# Designing a Minibinder Against a C-Type Lectin Domain

An arginine stands out in this site on a C-type lectin domain-containing protein from Bifurcata. It sits in a loop between a histidine and a glutamate, and both helices of the starting 83-residue minibinder reach it.

Target sequence: MYCNNRPICTNNTHTHNTHTISILPAVLPSPSTPTECCPDGWIGYQRKCYYFSDSDRNWTSSQNYCASFDASLVVIDSEEEMSFLRRYKGAADHWIGLQRMNDQEPWKWINGTIFNNWFEIRGGGESAYINHEGVASSSGHREEPWICSKPVHKSERTVDN

Starting binder: MSEEDLKRLERLLDQIKMEKRSLLRNMERYAEFLKAAGGDDDDPKLDRLRYKVIQSGQEFLEAIEAYEEALEEAEEEAARRRQ

Co-folded model of the target and the binder:
């Protein structure tokens, strides 16, 4: 299913029948009638929207960018998601939403969940990135491209965190 | 040398490998873009790629320094145990 035009998704405007009440969907605060979609320039995959940056930032600045779109640096939940990300990111390393206090502390996802070691993280850094081989780590001060994600749900039509 | 020291040294060597790969990849990207631009070194995108090469070079050198420090510490500890 195709998402409506970006203005339609953001403006709640669409082609509609001319019935009296039904012609008023543009005035109703019911964005649930439009299909789920991703912001312009974001990529949809398995009910998530992803942003692959064109520029470089350190880890913290990358997370702040994602947060400004009600997203976060990507949290990777499955091998299928990992494979998708590795394929679409291209050649550059990209920051992901996994960080630790130092090389002796456990890794934590940006959502607060302790990483359960379902994949190997190489290197001795404090901030994780995805490369063509898997996940590695480096100084969070390094400037790299990054990946944001956020869910595509009907609850996104309402204000939530 | 203790098992703890060996594991730490392995992690630091792995960090050196990862930083080296990043540096080389950035150098390749810089060279490829410069070639595509016909040798014009004034493009703002080249400035950004040049900065990434410098930054990854600094991270690479810091990783090497961290390994050398850890190795010296492990050797000093081993020498103390022989006494």
């Amino acid at each position: 299913m195709y998402c409506n035009n970006r203005p339609i998704c953001t403006n709640n405007t669409h082609t509609h029948n001319t019935h009296t009440i039904s012609i008023l969907p543009a005035v109703l605060p019911s964005p649930s009638t439009p299909t789920e979609c991703c912001p312009d320039g974001w990529i949809g995959y398995q009910r998530k929207c992803y942003y692959f940056s064109d520029s470089d930032r350190n880890w913290t600045s990358s997370q702040n960018y994602c947060a400004s779109f009600d997203a976060s640096l990507v949290v990777i939940d499955s091998e299928e998601e990992m494979s998708f990300l590795r394929r679409y990111k291209g050649a550059a390393d990209h920051w992901i939403g996994l960080q630790r206090m130092n090389d002796q502390e456990p890794w934590k996802w940006i959502n607060g969940t302790i990483f359960n070691n379902w994949f190997e993280i190489r290197g001795g850094g404090e901030s994780a990135y995805i490369n063509h081989e898997g996940v590695a780590s480096s100084s969070g001060h390094r400037e790299e491209p990054w990946i944001c994600s956020k869910p595509v749900h009907k609850s996104e039509r309402t204000v939530d965190n | 040398m203790s098992e703890e020291d060996l594991k730490r040294l392995e992690r630091l060597l792995d960090q050196i490998k990862m930083e080296k790969r990043s540096l080389l990849r950035n150098m390749e990207r810089y060279a490829e873009f410069l070639k595509a631009a016909g040798g014009d070194d004034d493009d703002p995108k080249l400035d950004r790629l040049r900065y990434k090469v410098i930054q990854s070079g600094q991270e690479f050198l810091e990783a090497i320094e961290a390994y050398e420090e850890a190795l010296e510490e492990a050797e000093e500890e081993a020498a103390r145990r022989r006494q």

None of these binders has been made or assayed, so every structure and outcome is a computed prediction.

That arginine is the target's Arg142. The binder's first helix also meets the target's Asp103 and Arg122, while its second meets the target's Asp56 and Glu143. Each mutant carries changes to the template, meaning the best binder so far.

## 1. Is Arg11Glu + Asp14Gln + Lys52Ser + Glu59Tyr predicted to improve complementarity with the target?

No, predicted binding worsens, and the template stays. The binder's Arg11, Asp14 and Lys52 form salt bridges with the target's Asp103, Arg122 and Asp56/Glu144, respectively, and its Glu59 rests against the target's Arg142. The mutant cannot be placed reliably. Disrupting those charge pairs is a plausible cause, but no single change can be blamed.

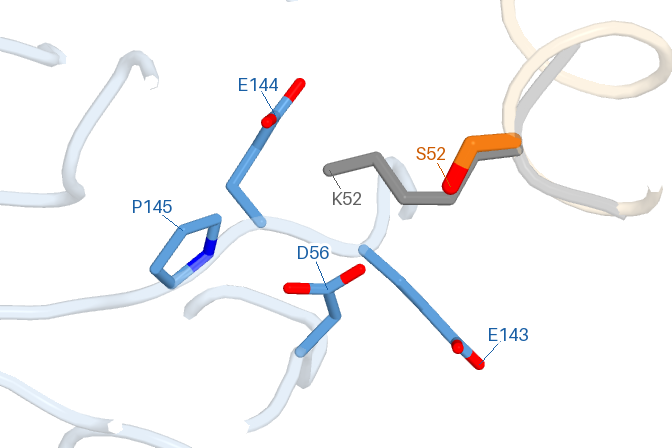
Lys52Ser overlaid on the template's pose near the target's Asp56 and Glu144, with the old side chain gray, the new one orange and target residues blue. Here and below, any dashes link polar atoms that lie close in one sampled model; the text follows the consensus of the predictions, so the two can differ.

## 2. Is the binder expected to be worse than the template after Gln55Asn?

No, it is predicted to bind better and becomes the template. On the second helix, Gln55 lies against the target's Arg142 and Glu143, hydrogen-bonding to the Glu143 backbone. Asparagine, one carbon shorter, bonds to the target's His141 backbone instead, which may suit the spacing better. Elsewhere, the binder's Arg8 gains packing with the target's Gln104, while its Asp14 loses packing with Arg122.

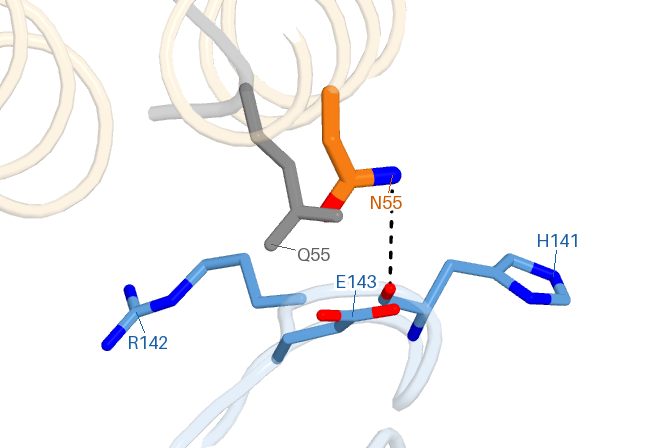
Gln55Asn beside the target's His141, Arg142 and Glu143.

## 3. Should I prioritize Asn55Asp when choosing which binders to make?

No, predicted binding falls, so Asn55 stays. Its amide hydrogen-bonds to the target's His141 backbone, and the mutant's pose is uncertain. Aspartate has nearly the same shape but cannot donate a hydrogen bond, and its charge may be unwelcome near the target's Glu143.

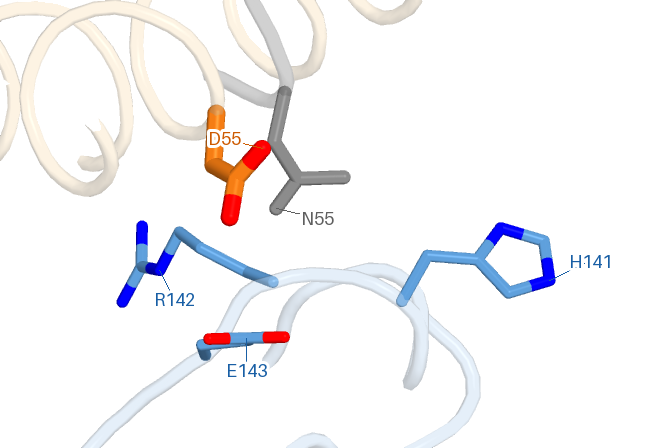
Asn55Asp beside the target's His141, Arg142 and Glu143.

## 4. What happens to predicted affinity when Glu19Thr is introduced?

It falls sharply, and the change is dropped. From the first helix, Glu19 hydrogen-bonds to the target's Ser138 and forms a salt bridge with Arg142. No dependable pose emerges with threonine, which probably lacks both the reach and the charge for this double role.

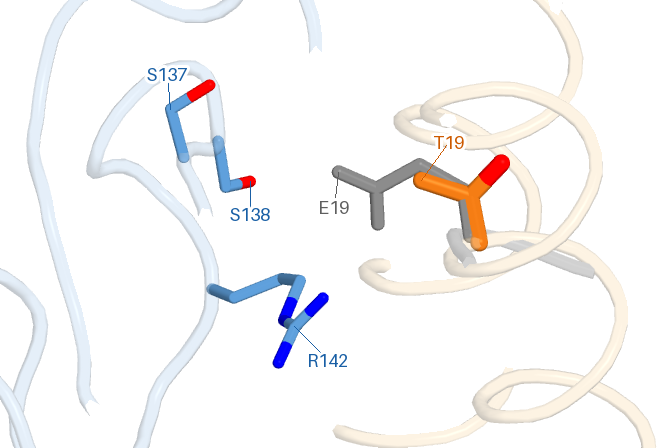
Glu19Thr overlaid near the target's Ser138 and Arg142.

## 5. How does Arg21Lys rate as a change to predicted binding?

Harmful, most likely, so Arg21 stays. This first-helix residue only grazes the target's Glu133 in the template, and the mutant has no clear placement. Lysine keeps the positive charge, and so faint a contact does not explain the loss.

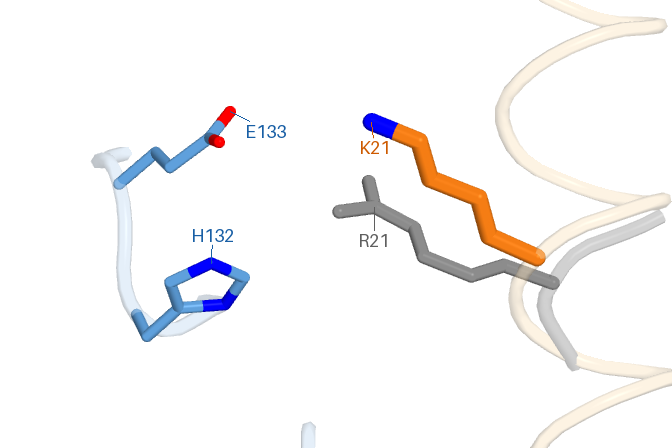
Arg21Lys near the target's His132 and Glu133.

## 6. Is Glu59Asn a predicted gain, loss or wash?

A large loss, leaving the template unchanged. On the second helix, Glu59 hydrogen-bonds to the target's Ser139 and leans on Arg142. The mutant's pose is unresolved; asparagine may hold its polar atoms at an awkward distance for this loop.

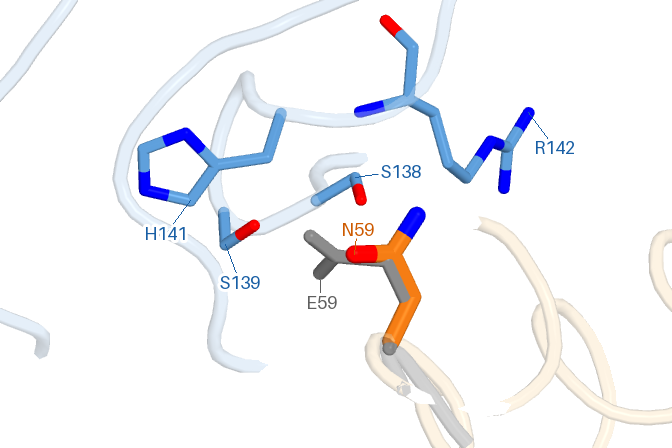
Glu59Asn overlaid near the target's Ser139 and Arg142.

## 7. Does Glu19Ser + Ser22Trp + Arg25His + Tyr51Arg improve the modelled fit?

No, predicted binding is far worse, and none is kept. In the template, Glu19 holds the target's Ser138 and Arg142, Ser22 skims its Arg142 and Glu144, Arg25 pairs with its Asp93, and Tyr51 rests on its Glu143. No trustworthy pose results. Losing Glu19 is a suspect, given mutant 4, but the other changes could contribute.

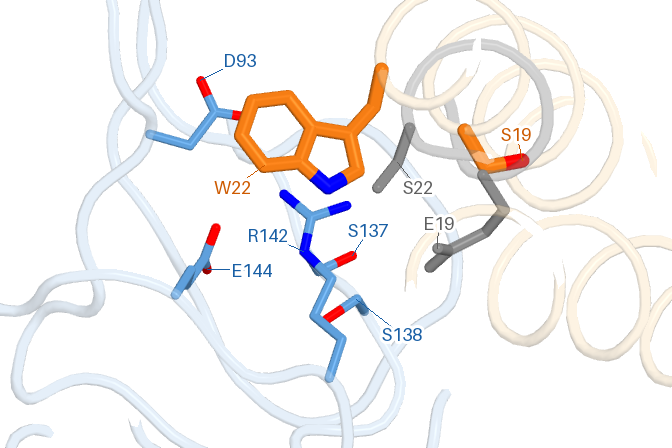
Ser22Trp and Glu19Ser near the target's Asp93, Ser138, Arg142 and Glu144.

## 8. Is the binder expected to be worse than the template after Arg11Phe?

Yes, much worse by prediction, so Arg11 stays. In the template, this first-helix residue sits near the target's Arg100, a like charge. Removing that repulsion might seem helpful, yet the mutant cannot be positioned with confidence. The contacts do not account for this result.

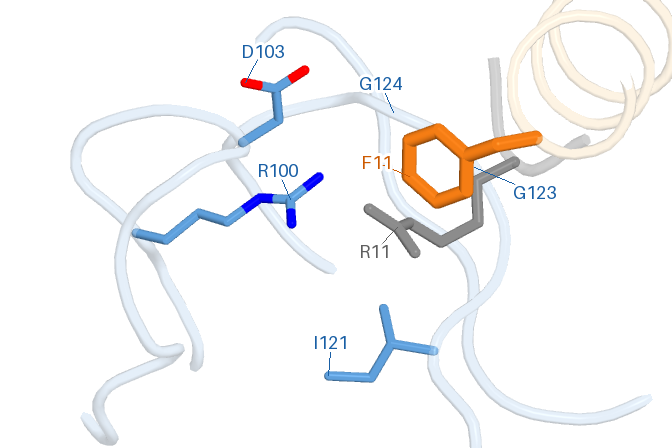
Arg11Phe near the target's Arg100, Asp103 and Gly123.

## 9. Should I prioritize Arg8Tyr + Arg11Glu + Asp14Asn + Glu19Gln?

No, predicted binding drops steeply, and the template stands. The binder's Arg8, Asp14 and Glu19 form salt bridges with the target's Asp103, Arg122 and Arg142, respectively. All three become neutral, while Arg11, near the target's Arg100, reverses charge. The new pose is uncertain. Lost charge pairing along the first helix is a reasonable explanation, though the effects cannot be separated.

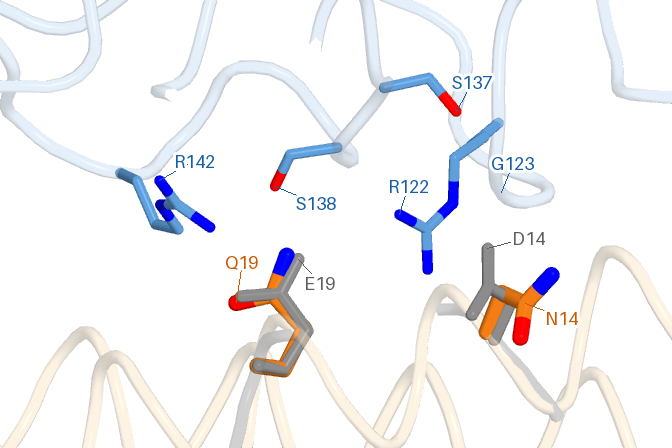
Glu19Gln and Asp14Asn overlaid near the target's Arg122, Ser138 and Arg142.

## 10. What happens to predicted affinity with Gln15Asn?

It falls, so Gln15 is retained. This first-helix side chain lies against the target's Gly123 and hydrogen-bonds to the backbones of Gly124 and Ser137. The mutant gives no reliable pose. Asparagine offers the same amide but is probably too short to span those two stretches of backbone.

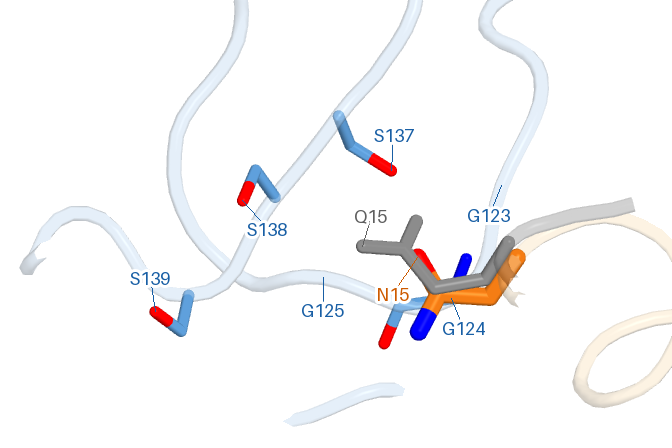
Gln15Asn near the target's Gly123, Gly124 and Ser137.

## 11. How does Glu59Ser rate as a change to predicted binding?

Beneficial, most likely, and it joins the template. Like glutamate, serine hydrogen-bonds to the target's Ser139 and touches Arg142, but it adds a bond to the Arg142 backbone. The binder's Ser22 also gains packing and a hydrogen bond with that arginine, and its Lys52 now packs against the target's Asp56. A small side chain may let the helix settle closer.

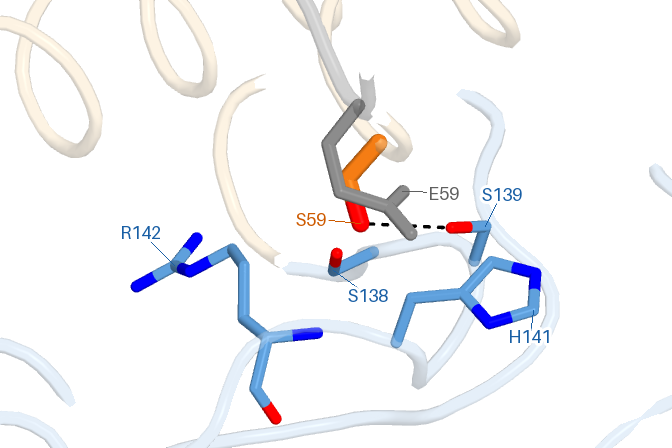
Glu59Ser beside the target's Ser139 and Arg142.

## 12. Is Leu12Ile + Asp14Glu + Tyr51Phe + Asn55Asp a predicted gain, loss or wash?

A heavy loss, and all four are discarded. In the template, Leu12 rests on the target's Gly124, Asp14 pairs with its Arg122, Tyr51 brushes its Glu143, and Asn55 hydrogen-bonds to that same glutamate. The mutant's placement is unclear. Asn55Asp is unfavorable alone in mutant 3 and may contribute here, but the other substitutions, however conservative, are not cleared.

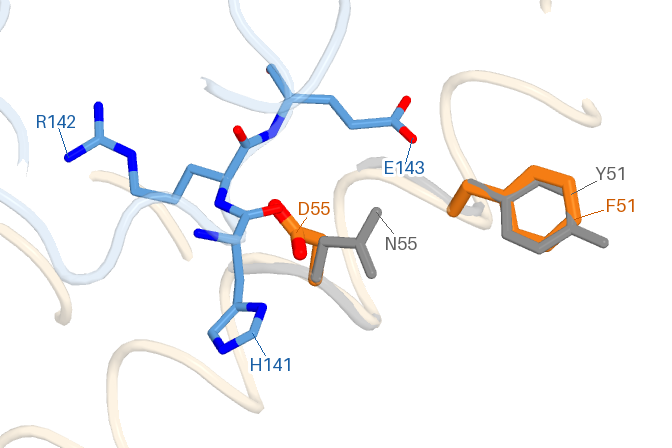
Asn55Asp and Tyr51Phe overlaid near the target's His141, Arg142 and Glu143.

## 13. Does Lys52Leu improve the modelled fit with the target?

Yes, predicted binding improves, and this mutant becomes the template. On the second helix, Lys52 packs against the target's Asp56 and Glu143 and forms a salt bridge with Asp56. Leucine keeps only the packing, suggesting that nonpolar bulk matters more here than charge.

The surroundings shift too. The binder's Arg29 now pairs with the target's Asp56, its Arg21 pairs with Glu133, and its Tyr51 hydrogen-bonds to Glu143. The binder's Ser22, Asn55 and Gln58 each lose a hydrogen bond.

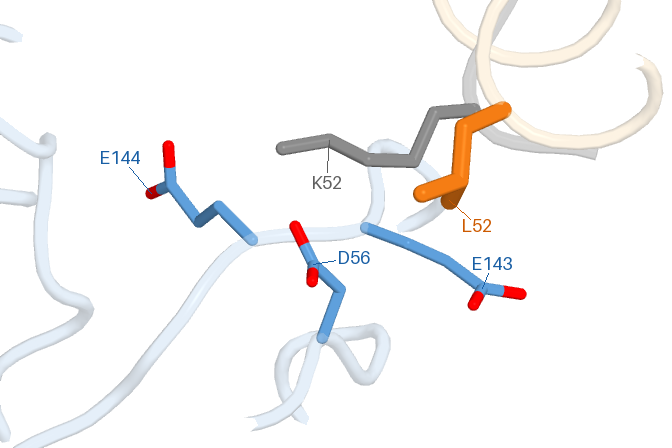
Lys52Leu beside the target's Asp56 and Glu143.

## 14. Is the binder expected to be worse than the template after Tyr51Arg?

Yes, predicted binding is far weaker, so Tyr51 stays. This second-helix residue both packs against and hydrogen-bonds to the target's Glu143. Arginine might look like a natural partner for glutamate, but it makes no lasting target contact. Other contacts rearrange: the binder's Arg11 replaces Arg8 at the target's Asp103, and its Arg29 loses the target's Asp56. The rigid ring may help hold the helix in position.

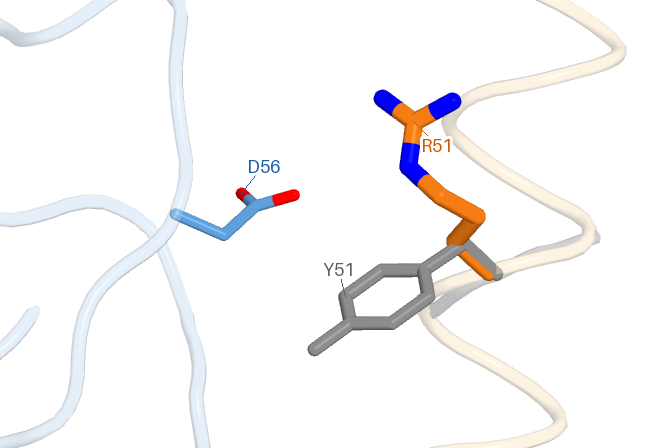
Tyr51Arg near the target's Asp56, with the template laid onto the mutant's pose.

## 15. Should I prioritize Met18Gln + Ser22Val + Ser56Ala + Glu72Arg?

Yes, predicted binding rises, and all four enter the template. On the first helix, Met18 packs against the target's Arg122 and Ala136, whereas glutamine lightly touches several residues, including Tyr129 and Asn131. Valine at 22 rests on the target's Arg142, as serine does. The binder's second-helix positions 56 and 72 have no steady target contact before or after.

The binder's Arg21 also leaves the target's Glu133 for Asp93, which the binder's Arg25 releases. These contacts do not clearly explain the gain, and no one change can take the credit.

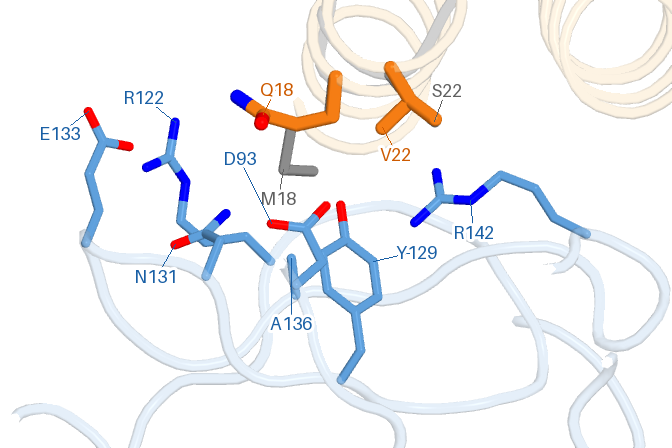
Met18Gln and Ser22Val near the target's Arg122, Tyr129, Asn131 and Arg142.

## 16. What happens to predicted affinity with Gln18His?

It drops a long way, so Gln18 remains. Glutamine makes only glancing contact with the target's Arg122, Tyr129, Asn131, Glu133 and Arg142, and the mutant has no convincing pose. Methionine and glutamine are both flexible, so a rigid ring may fit poorly among these neighbors.

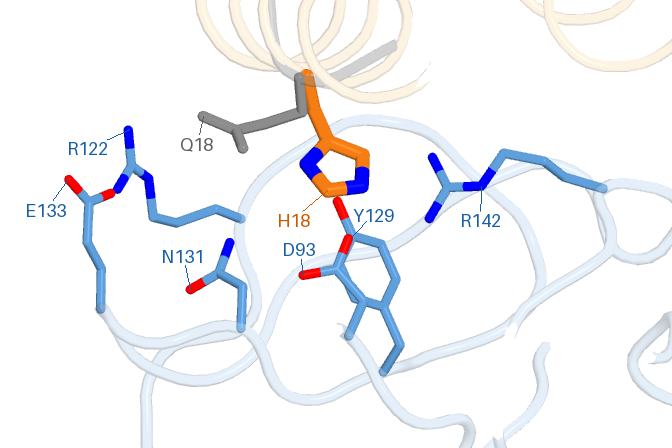
Gln18His overlaid near the target's Arg122, Tyr129, Asn131 and Glu133.

## 17. How does Ser59Asn rate as a change to predicted binding?

Very harmful, most likely, and Ser59 stays. In this template, serine hydrogen-bonds to the target's Ser138 and sits against Arg142. Asparagine again leaves the pose in doubt, as in mutant 6. Size alone cannot be the reason, since the longer glutamate is tolerated; branching close to the backbone may be the difficulty.

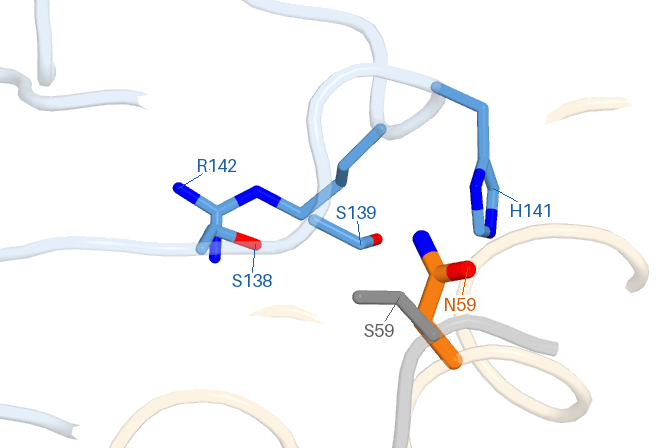
Ser59Asn overlaid near the target's Ser138 and Arg142.

## 18. Is Ser59Ala a predicted gain, loss or wash?

A wash, so the template keeps serine. Alanine gives up the hydrogen bond to the target's Ser138 but still packs against Arg142. This suggests that serine's value lies more in its compact shape than in its hydroxyl.

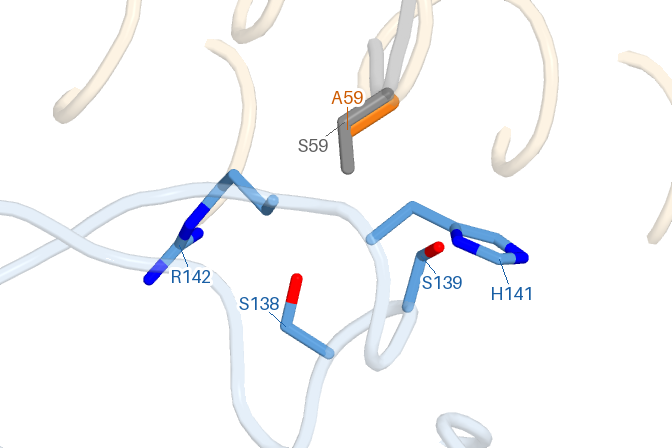
Ser59Ala beside the target's Ser138 and Arg142.

## The final binder and what the target asks of it

Mutant 15 is the best overall, with a confidently modelled interface and predicted binding far better than the starting binder's. It carries Met18Gln + Ser22Val + Lys52Leu + Gln55Asn + Ser56Ala + Glu59Ser + Glu72Arg.

Final binder: MSEEDLKRLERLLDQIKQEKRVLLRNMERYAEFLKAAGGDDDDPKLDRLRYLVINAGQSFLEAIEAYEEALREAEEEAARRRQ

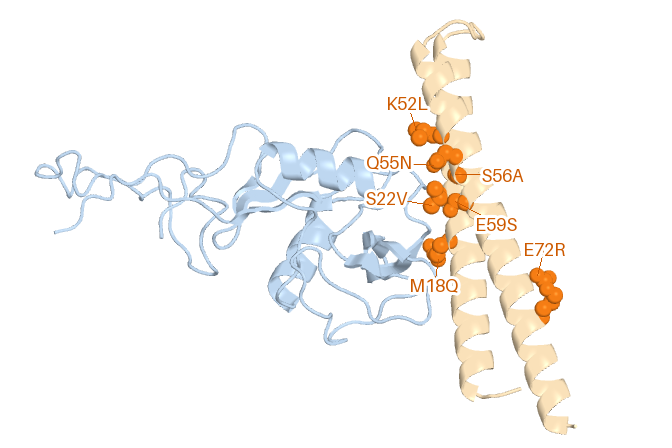
The final complex, with the target pale blue, the binder pale orange and side chains that differ from the start as orange spheres.

The predictions favor a binder that surrounds the target's Arg142 and Glu143. Glu19 supplies a long acidic side chain for the arginine, while Val22, Asn55 and a small serine or alanine at 59 pack against it. Asn55 also offers a neutral amide to the loop's backbone. Against the target's Glu143, the favored residues are tyrosine at 51 and leucine at 52.

Along the first helix, the models favor glutamine's reach at 15 for the target's glycine-rich loop, a flexible side chain at 18, and arginines at 11 and 21. The binder's Arg8, Asp14, Arg21 and Arg29 pair with the target's Asp103, Arg122, Asp93 and Asp56, respectively, although Arg8, Asp14 and Arg29 are never changed alone.

The predictions argue against shortening Gln15 or Glu19, placing phenylalanine at 11 or histidine at 18, and using lysine at 21, arginine at 51, aspartate at 55 or asparagine at 59. They favor choosing each side chain for length and shape as well as charge.